A binder for this site has to cover exposed hydrophobic side chains on a few strands and a short helix, while also accommodating the charged groups around them and on the flexible-looking tail. The target is a formamidopyrimidine-DNA glycosylase catalytic domain-containing protein from Bdellovibrionota, and the binder is a nanobody. All structures and binding outcomes here are computational estimates, with no experimental measurement behind them.

Target sequence: MKTVIIVSKCSRIIKLNSTEDWFEFHFKGVCAGEALRKVRLKGRKDFNIRLGEEYLMFVSLISCAGGVFTGEILKLKALAECWDRS

Starting nanobody: QVQLQESGGGLVQPGGSLRLSCAASGSITDNYFMGWYRQAPGKQREPVAISLLYGQTRYAEPVKGRFTISRDNAQNKVYLQMNSLKPEDTAVYYCWLWDVVRERTSWGQGTQVTVSS

In silico complex, binder last:
């Protein structure tokens, strides 16, 4: 399983089913030899992802073709919570 | 666990500049956040400048435009260029590292920066 670490801001939420949604993020990169146009990640609703907020995400790859990276969010943390809060 | 050691602090007049350096023990990867916090007497430690992944950075509002963070993973170092220093910047500056994968924090011992005429 290929895991990618992404830090990015959520730009769109697309309803999928009772437990999951699709989330779109801005991310610059190259995938399968092409510049990325879109990053679309499936994630559980209970991750509580909000539009306009930034997240550190561990993502498994589903597909990467035609400038679209599609993956599944395995775990995440709001970026604001990644600083030392001890 | 990564150990961090700061250098470059000192006494400087208002409007002056200093460059802080932080040397890290062991290998630094792209999976570390690194940066600088500061603590003035009687205040809580606060973030100043953070280097995230893939060249992304974040700055505290009072230092934007005056401070620049950079890092050199090959040399295991992170730097803070501080320009246009003000008395309000007087603090102990701490190097900070967060291992994104292991979720572990490392702190340096601190270096004193004093801005006074």
């Amino acid at each position: 399983m290929k895991t990618v670490i992404i830090v990015s801001k959520c730009s769109r939420i697309i309803k999928l089913n009772s437990t999951e949604d699709w989330f779109e993020f801005h991310f610059k990169g190259v995938c399968a030899g092409e510049a990325l146009r879109k990053v679309r990640l499936k994630g559980r609703k209970d991750f509580n992802i909000r539009l306009g907020e930034e997240y550190l995400m561990f993502v498994s790859l589903i597909s990467c073709a035609g400038g679209v990276f599609t993956g599944e969010i395995l775990k995440l943390k709001a970026l604001a919570e990644c600083w030392d809060r001890s | 666990q990564v150990q961090l050691q700061e250098s470059g602090g000192g006494l400087v007049q208002p409007g002056g500049s200093l460059r802080l350096s932080c040397a890290a023990s062991g290998s630094i990867t792209d999976n570390y956040f690194m940066g600088w916090y500061r603590q003035a007497p009687g205040k809580q430690r606060e973030p100043v400048a953070i280097s995230l992944l893939y060249g992304q950075t974040r700055y505290a509002e009072p230092v934007k435009g005056r401070f620049t963070i950079s890092r050199d993973n090959a040399q295991n170092k992170v730097y803070l260029q501080m320009n246009s220093l003000k008395p309000e910047d007087t603090a102990v500056y701490y190097c900070w590292l967060w291992d994104v994968v292991r979720e572990r924090t490392s702190w340096g011992q601190g270096t004193q920066v004093t801005v006074s005429s």

Numbering is sequential along each chain and follows no antibody scheme. Mutations are always in the nanobody, and each design is compared with the parent sequence, meaning the best so far.

The first design changes Phe33 to Leu and Arg58 to Ser. In CDR1, Phe33 rests against the target's Val7, Leu79, Cys82 and Trp83, while Arg58 in CDR2 forms a salt bridge with target Glu54. Predicted binding is far weaker, and no reliable pose emerges. A ring and a charge pair disappear together, so neither mutation can be blamed alone.

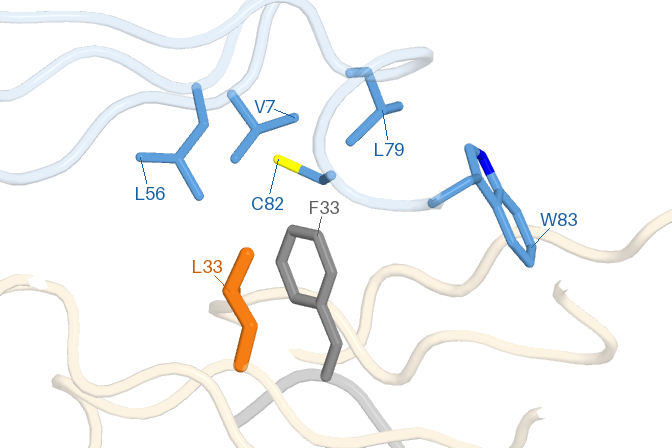
Phe33 to Leu near target Val7, Leu79, Cys82 and Trp83, with the old side chain gray, the new one orange and target residues blue. Throughout, dashed lines are the polar contacts of just the one model drawn; the text counts only contacts that most of the models share.

Gln56 in CDR2, which only grazes target Val7, is changed to Trp. The predicted loss is large, and the model cannot place the complex with confidence. A light contact evidently need not mean spare room: the indole may be too bulky here.

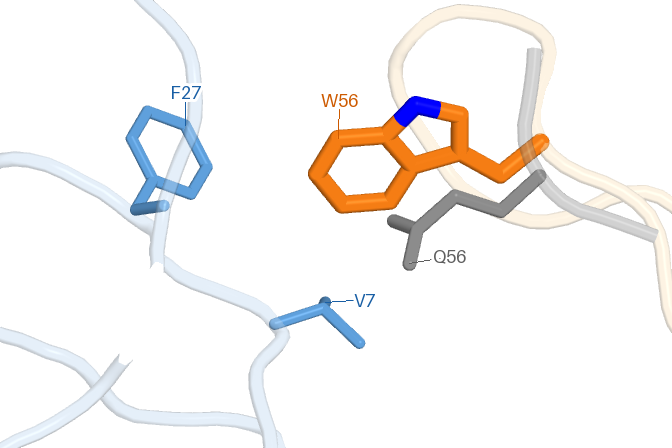
Gln56 to Trp, with target Val7 and Phe27.

Also in CDR2, Tyr54 hydrogen-bonds to the backbone of target Ile5 and lies against target Phe27. Changing Tyr54 to Phe is predicted to be damaging. The pose is uncertain, but only a hydroxyl has been removed, which suggests that the ring needs a hydrogen-bonding group.

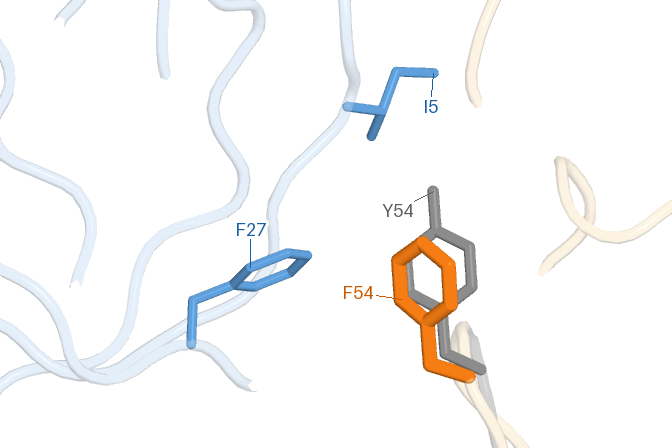
Tyr54 to Phe, with target Ile5 and Phe27.

Phe33 to Ile replaces the ring that spans target Val7, Leu79, Cys82 and Trp83. Predicted affinity falls, with no dependable binding mode. Ile is hydrophobic too, but a shorter, branched chain probably cannot cover the same surface.

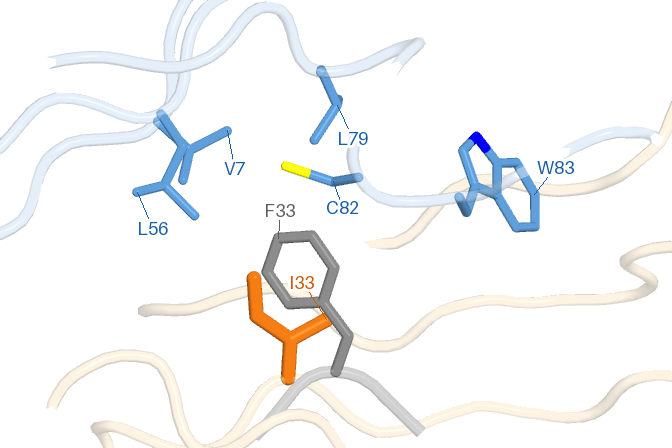
Phe33 to Ile among target Val7, Leu56, Leu79, Cys82 and Trp83.

Ile50 to Thr alters a CDR2 residue that leans on target Trp83. This is predicted to be tolerated. Thr50 hardly reaches Trp83, and Phe33 loses target Cys82. Meanwhile, framework Tyr37 gains a hydrogen bond to Trp83 and contact with target Arg85, and CDR3 Trp98 bonds to the Cys82 backbone. These shifts may cancel out, and the parent sequence stays.

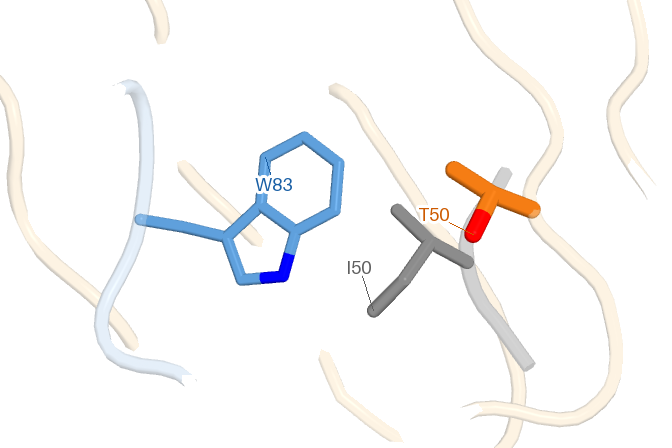
Ile50 to Thr beside target Trp83.

Phe33 to Arg puts a charge where the ring meets target Val7, Leu79, Cys82 and Trp83. The design is predicted to bind much worse and has no convincing pose. Burying a guanidinium group among nonpolar side chains would probably cost far more than it returns.

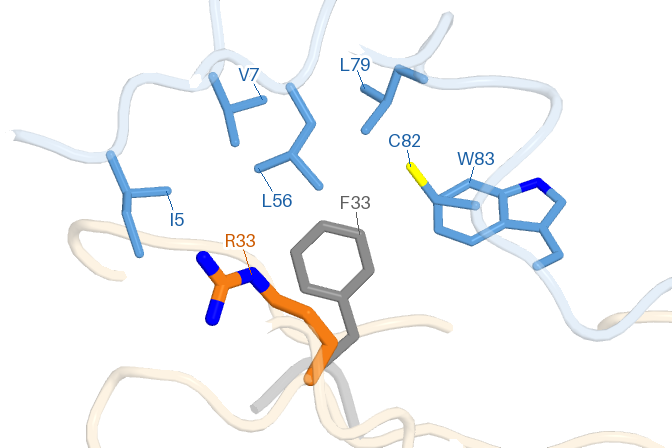
Phe33 to Arg, laid onto the parent's pose, with target Val7, Leu56, Leu79, Cys82 and Trp83.

Ile50 to Leu is combined with Arg58 to Ile, changing the contact with target Trp83 and the partner of target Glu54. Predicted affinity falls sharply, leaving the pose unresolved. Since position 50 accepts Thr, the missing salt bridge is the likelier cause, although Leu could also fit badly.

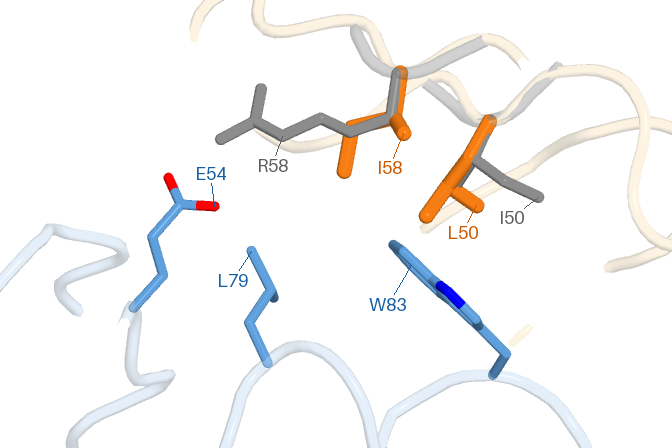
Arg58 to Ile and Ile50 to Leu, laid onto the parent's pose, with target Glu54, Leu79 and Trp83.

The next design pairs Leu53 to Ile with Arg58 to Asn. Leu53 in CDR2 covers target Ile5 and Val7, and Arg58 pairs with target Glu54. The result is a large predicted loss without a trustworthy pose. All three designs lacking Arg58 fare very badly, but each carries a second mutation, so the case against replacing it is circumstantial.

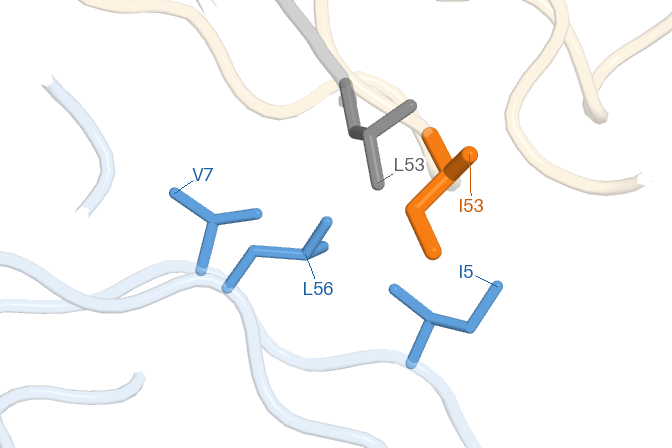
Leu53 to Ile, with target Ile5, Val7 and Leu56.

Phe33 to Leu now comes with Val100 to Thr. Phe33 contacts target Val7, Leu79, Cys82 and Trp83, and Val100 in CDR3 contacts target Ile5, Leu56 and Phe58. Predicted binding is weaker. Leu33 settles against Leu56 alone, and Thr100 merely brushes its three neighbours. The nanobody's Leu52 gains target Leu79, but Leu53 loses Val7. Thinner hydrophobic coverage is a plausible explanation.

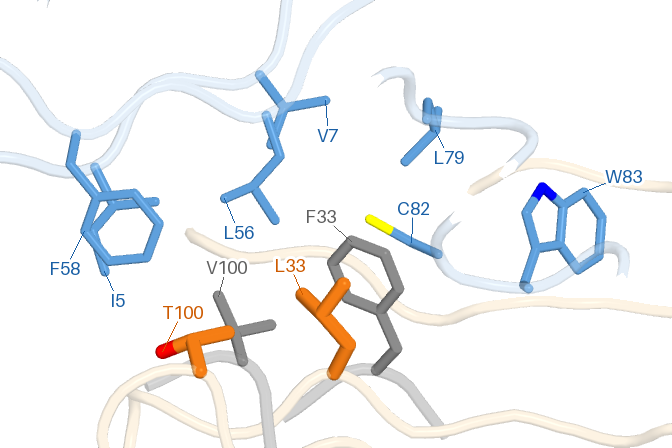
Phe33 to Leu and Val100 to Thr, with target Ile5, Val7, Leu56, Phe58, Leu79, Cys82 and Trp83.

Leu53 to Ile is paired with Trp96 to Thr. Leu53 sits on target Ile5 and Val7, and Trp96 in CDR3 sits on target Trp83. This design is predicted to bind worse, and its pose is unclear. Either the altered branching or the missing indole could be responsible.

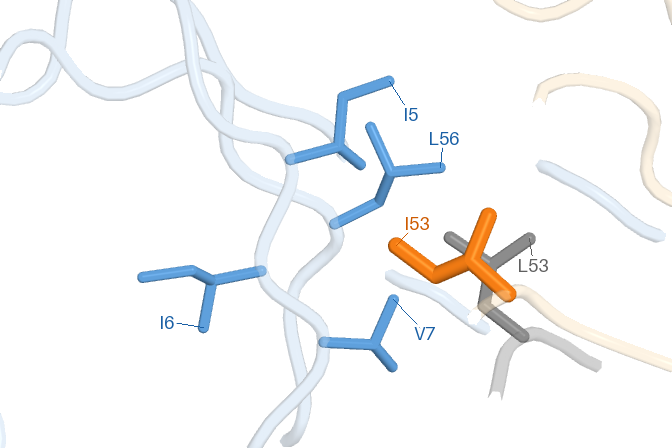
Leu53 to Ile, with target Ile5, Ile6, Val7 and Leu56.

Tyr54 to Trp and Trp98 to Phe swap two aromatics. Tyr54 engages the target's Ile5 backbone and Phe27, while Trp98 touches target Leu56 and Cys82. The pair is predicted to be advantageous and becomes the parent sequence. Trp54 keeps both interactions, consistent with its indole NH standing in for the hydroxyl. Phe98 retains only Cys82, and Phe33 picks up Leu56. The smaller ring may let Phe33 settle differently, but the credit cannot be divided between the mutations.

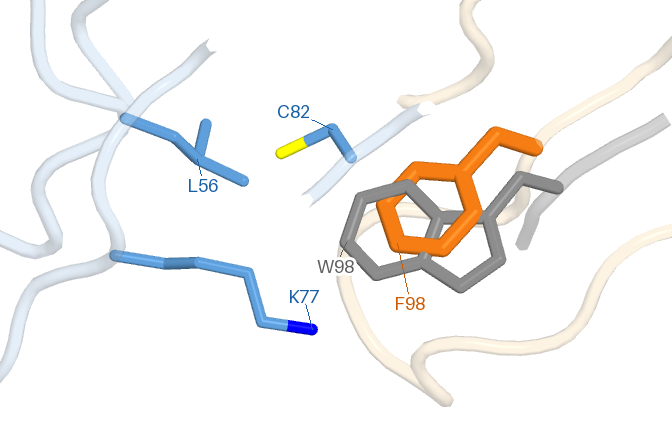
Trp98 to Phe, with target Leu56, Lys77 and Cys82.

On this parent, Leu53 to Gln changes the side chain covering target Ile5 and Val7. Predicted binding is much weaker, with no well-defined complex. An amide is probably a poor partner for two aliphatic side chains, as it gives up water without finding replacement hydrogen bonds.

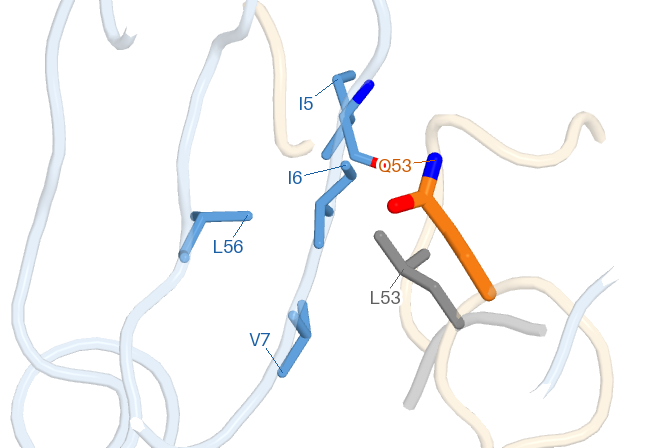
Leu53 to Gln, with target Ile5, Ile6, Val7 and Leu56.

Phe98 to Pro and Val100 to Tyr both alter CDR3, where Phe98 touches target Cys82 and Val100 touches target Ile5 and Leu56. They are predicted to be severely damaging, and no pose is credible. Proline may distort the backbone, Tyr may crowd the surface, or both.

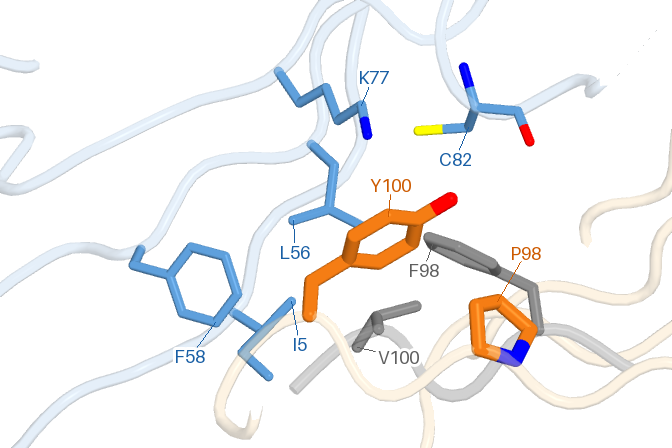
Val100 to Tyr and Phe98 to Pro, with target Ile5, Leu56, Phe58, Lys77 and Cys82.

Val100 to Thr is then made alone, at the contact with target Ile5 and Leu56. Predicted affinity is essentially unchanged, and the parent sequence is kept. Thr100 holds on to Leu56, probably because its shape resembles Val. This points to Leu33 as the problem in the earlier pairing, although the parent has changed since.

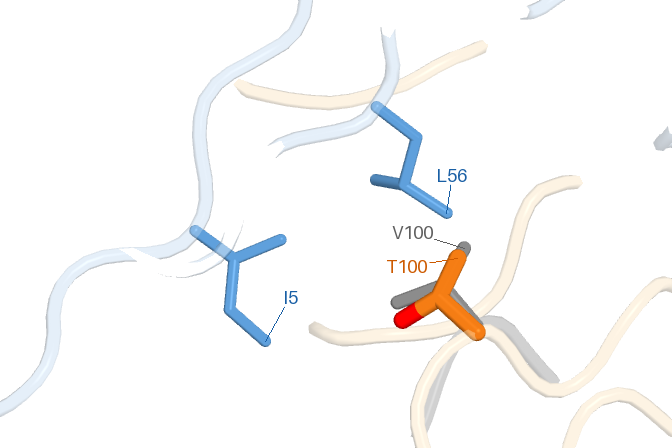
Val100 to Thr, with target Ile5 and Leu56.

Phe33 to Trp and Val100 to Phe enlarge two side chains. Phe33 now contacts target Val7, Leu56, Leu79 and Cys82, and Val100 contacts Ile5 and Leu56. Predicted affinity falls steeply, and the pose cannot be trusted. Both residues border Leu56, so overcrowding is plausible, though neither mutation is isolated.

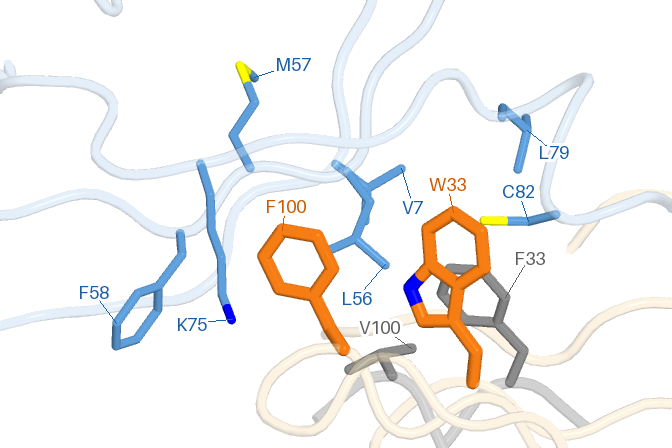
Val100 to Phe and Phe33 to Trp, with target Val7, Leu56, Phe58, Leu79 and Cys82.

Thr29 to Ser trims a CDR1 residue with no steady target contact. There is a predicted gain, and this becomes the parent sequence. Ser29 makes no steady contact either, although Arg58 now rests on target Trp83. The contacts do not really explain the result, which may reflect a change in loop conformation.

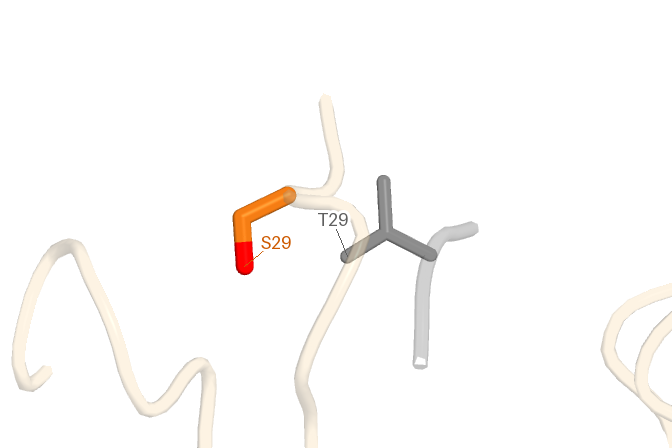
Thr29 to Ser, with the old binder laid onto the new pose and no target residue close enough to draw.

Thr105 in CDR3 also lacks a steady target contact, and is changed to Arg. The design is predicted to bind better and is carried forward. Arg105 lies against target Asp84, forms a salt bridge with it, and hydrogen-bonds to the backbones of target Glu81 and Cys82. Trp96 gains a hydrogen bond to Asp84, and Phe33 regains target Trp83 as Arg58 leaves it. Securing the end of the helix seems to outweigh the like charge of nearby target Lys77.

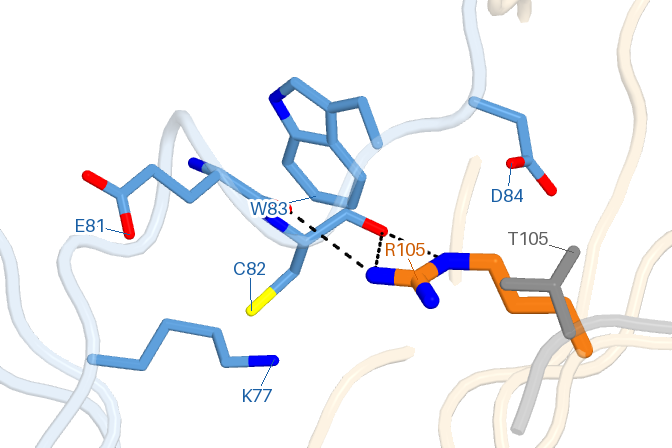
Thr105 to Arg, with target Lys77, Glu81, Cys82, Trp83 and Asp84.

Trp54 to Tyr is combined with Arg105 to Gln. Trp54 engages the target's Ile5 backbone and Phe27, while Arg105 holds target Glu81, Cys82 and Asp84. The predicted loss is large. Tyr54 keeps the hydrogen bond but loses Phe27, and Gln105 only skims target Arg85. Trp96 loses its bond to Asp84, and target Trp83 trades the nanobody's Phe33 and Leu52 for Pro47 and Arg58. Both ends of the interface appear to loosen, so the blame may be shared.

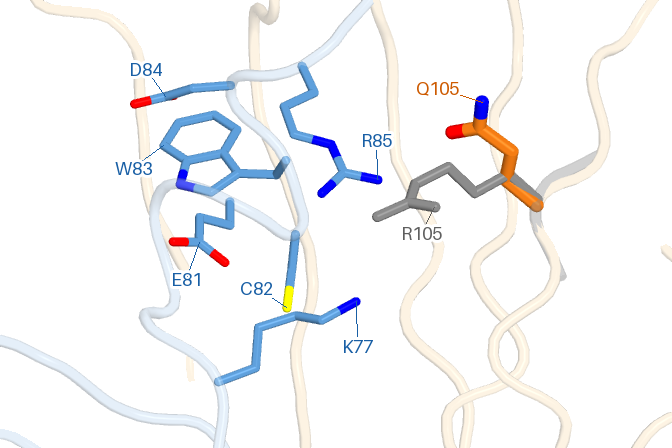
Arg105 to Gln, with target Lys77, Glu81, Cys82, Trp83, Asp84 and Arg85.

Arg105 to Tyr replaces the residue that pairs with target Asp84 and bonds to the Glu81 and Cys82 backbones. It is predicted to be tolerated, and the parent sequence stands. Tyr105 hydrogen-bonds to the Cys82 backbone and lies against Cys82 and Asp84, while Trp96 loses its bond to Asp84. Charge therefore seems dispensable: ring packing and relief from target Lys77 may make up for the salt bridge.

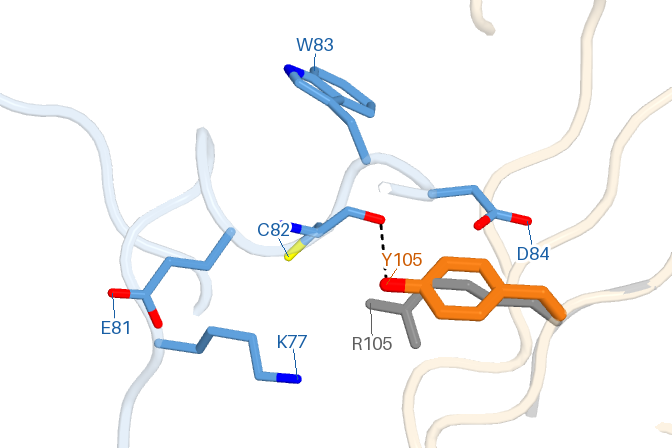
Arg105 to Tyr, with target Lys77, Glu81, Cys82, Trp83 and Asp84.

The best design overall carries Thr29 to Ser, Tyr54 to Trp, Trp98 to Phe and Thr105 to Arg. It is predicted to bind far better than the starting nanobody, with a confidently modelled interface.

Final sequence: QVQLQESGGGLVQPGGSLRLSCAASGSISDNYFMGWYRQAPGKQREPVAISLLWGQTRYAEPVKGRFTISRDNAQNKVYLQMNSLKPEDTAVYYCWLFDVVRERRSWGQGTQVTVSS

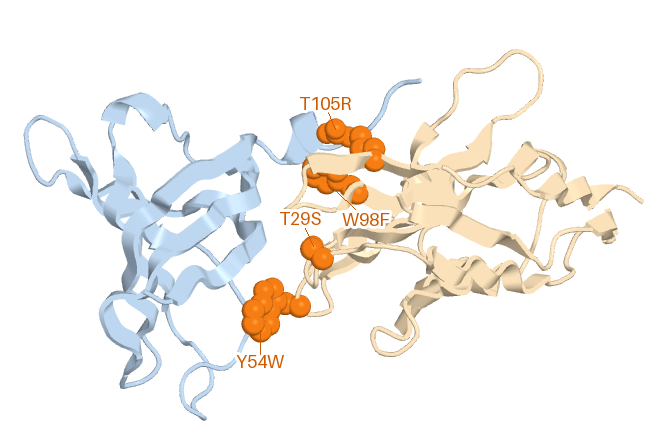
The final complex, with the target pale blue, the nanobody pale orange and the side chains that differ from the start as orange spheres.

The predictions favor closely fitted hydrophobic cover over the target's Ile5, Val7, Leu56, Leu79, Cys82 and Trp83. On the nanobody, that means Phe at 33, Leu at 53 and a small branched residue at 100, with Trp96 against Trp83 and Phe98 against Cys82. Position 54 does best with an aromatic that can hydrogen-bond to the target's Ile5 backbone, and the preferred pairing is Trp54 with Phe98. Position 50 accepts Thr as well as Ile, and Ser is favored at 29 for unclear reasons.

Around that core, the predictions favor Arg or Tyr at 105, long enough to reach the target's Cys82 backbone and Asp84. Arg58 opposite target Glu54 looks worth keeping, though it is never changed alone. Glu103 pairs with target Lys75 and Lys77 and Tyr37 bonds to the Asp84 backbone, but neither is tested. The changes to avoid are a charged or aliphatic residue at 33, an amide at 53, loss of hydrogen bonding at 54, Trp at 56 and, less certainly, large rings at 100 or proline at 98.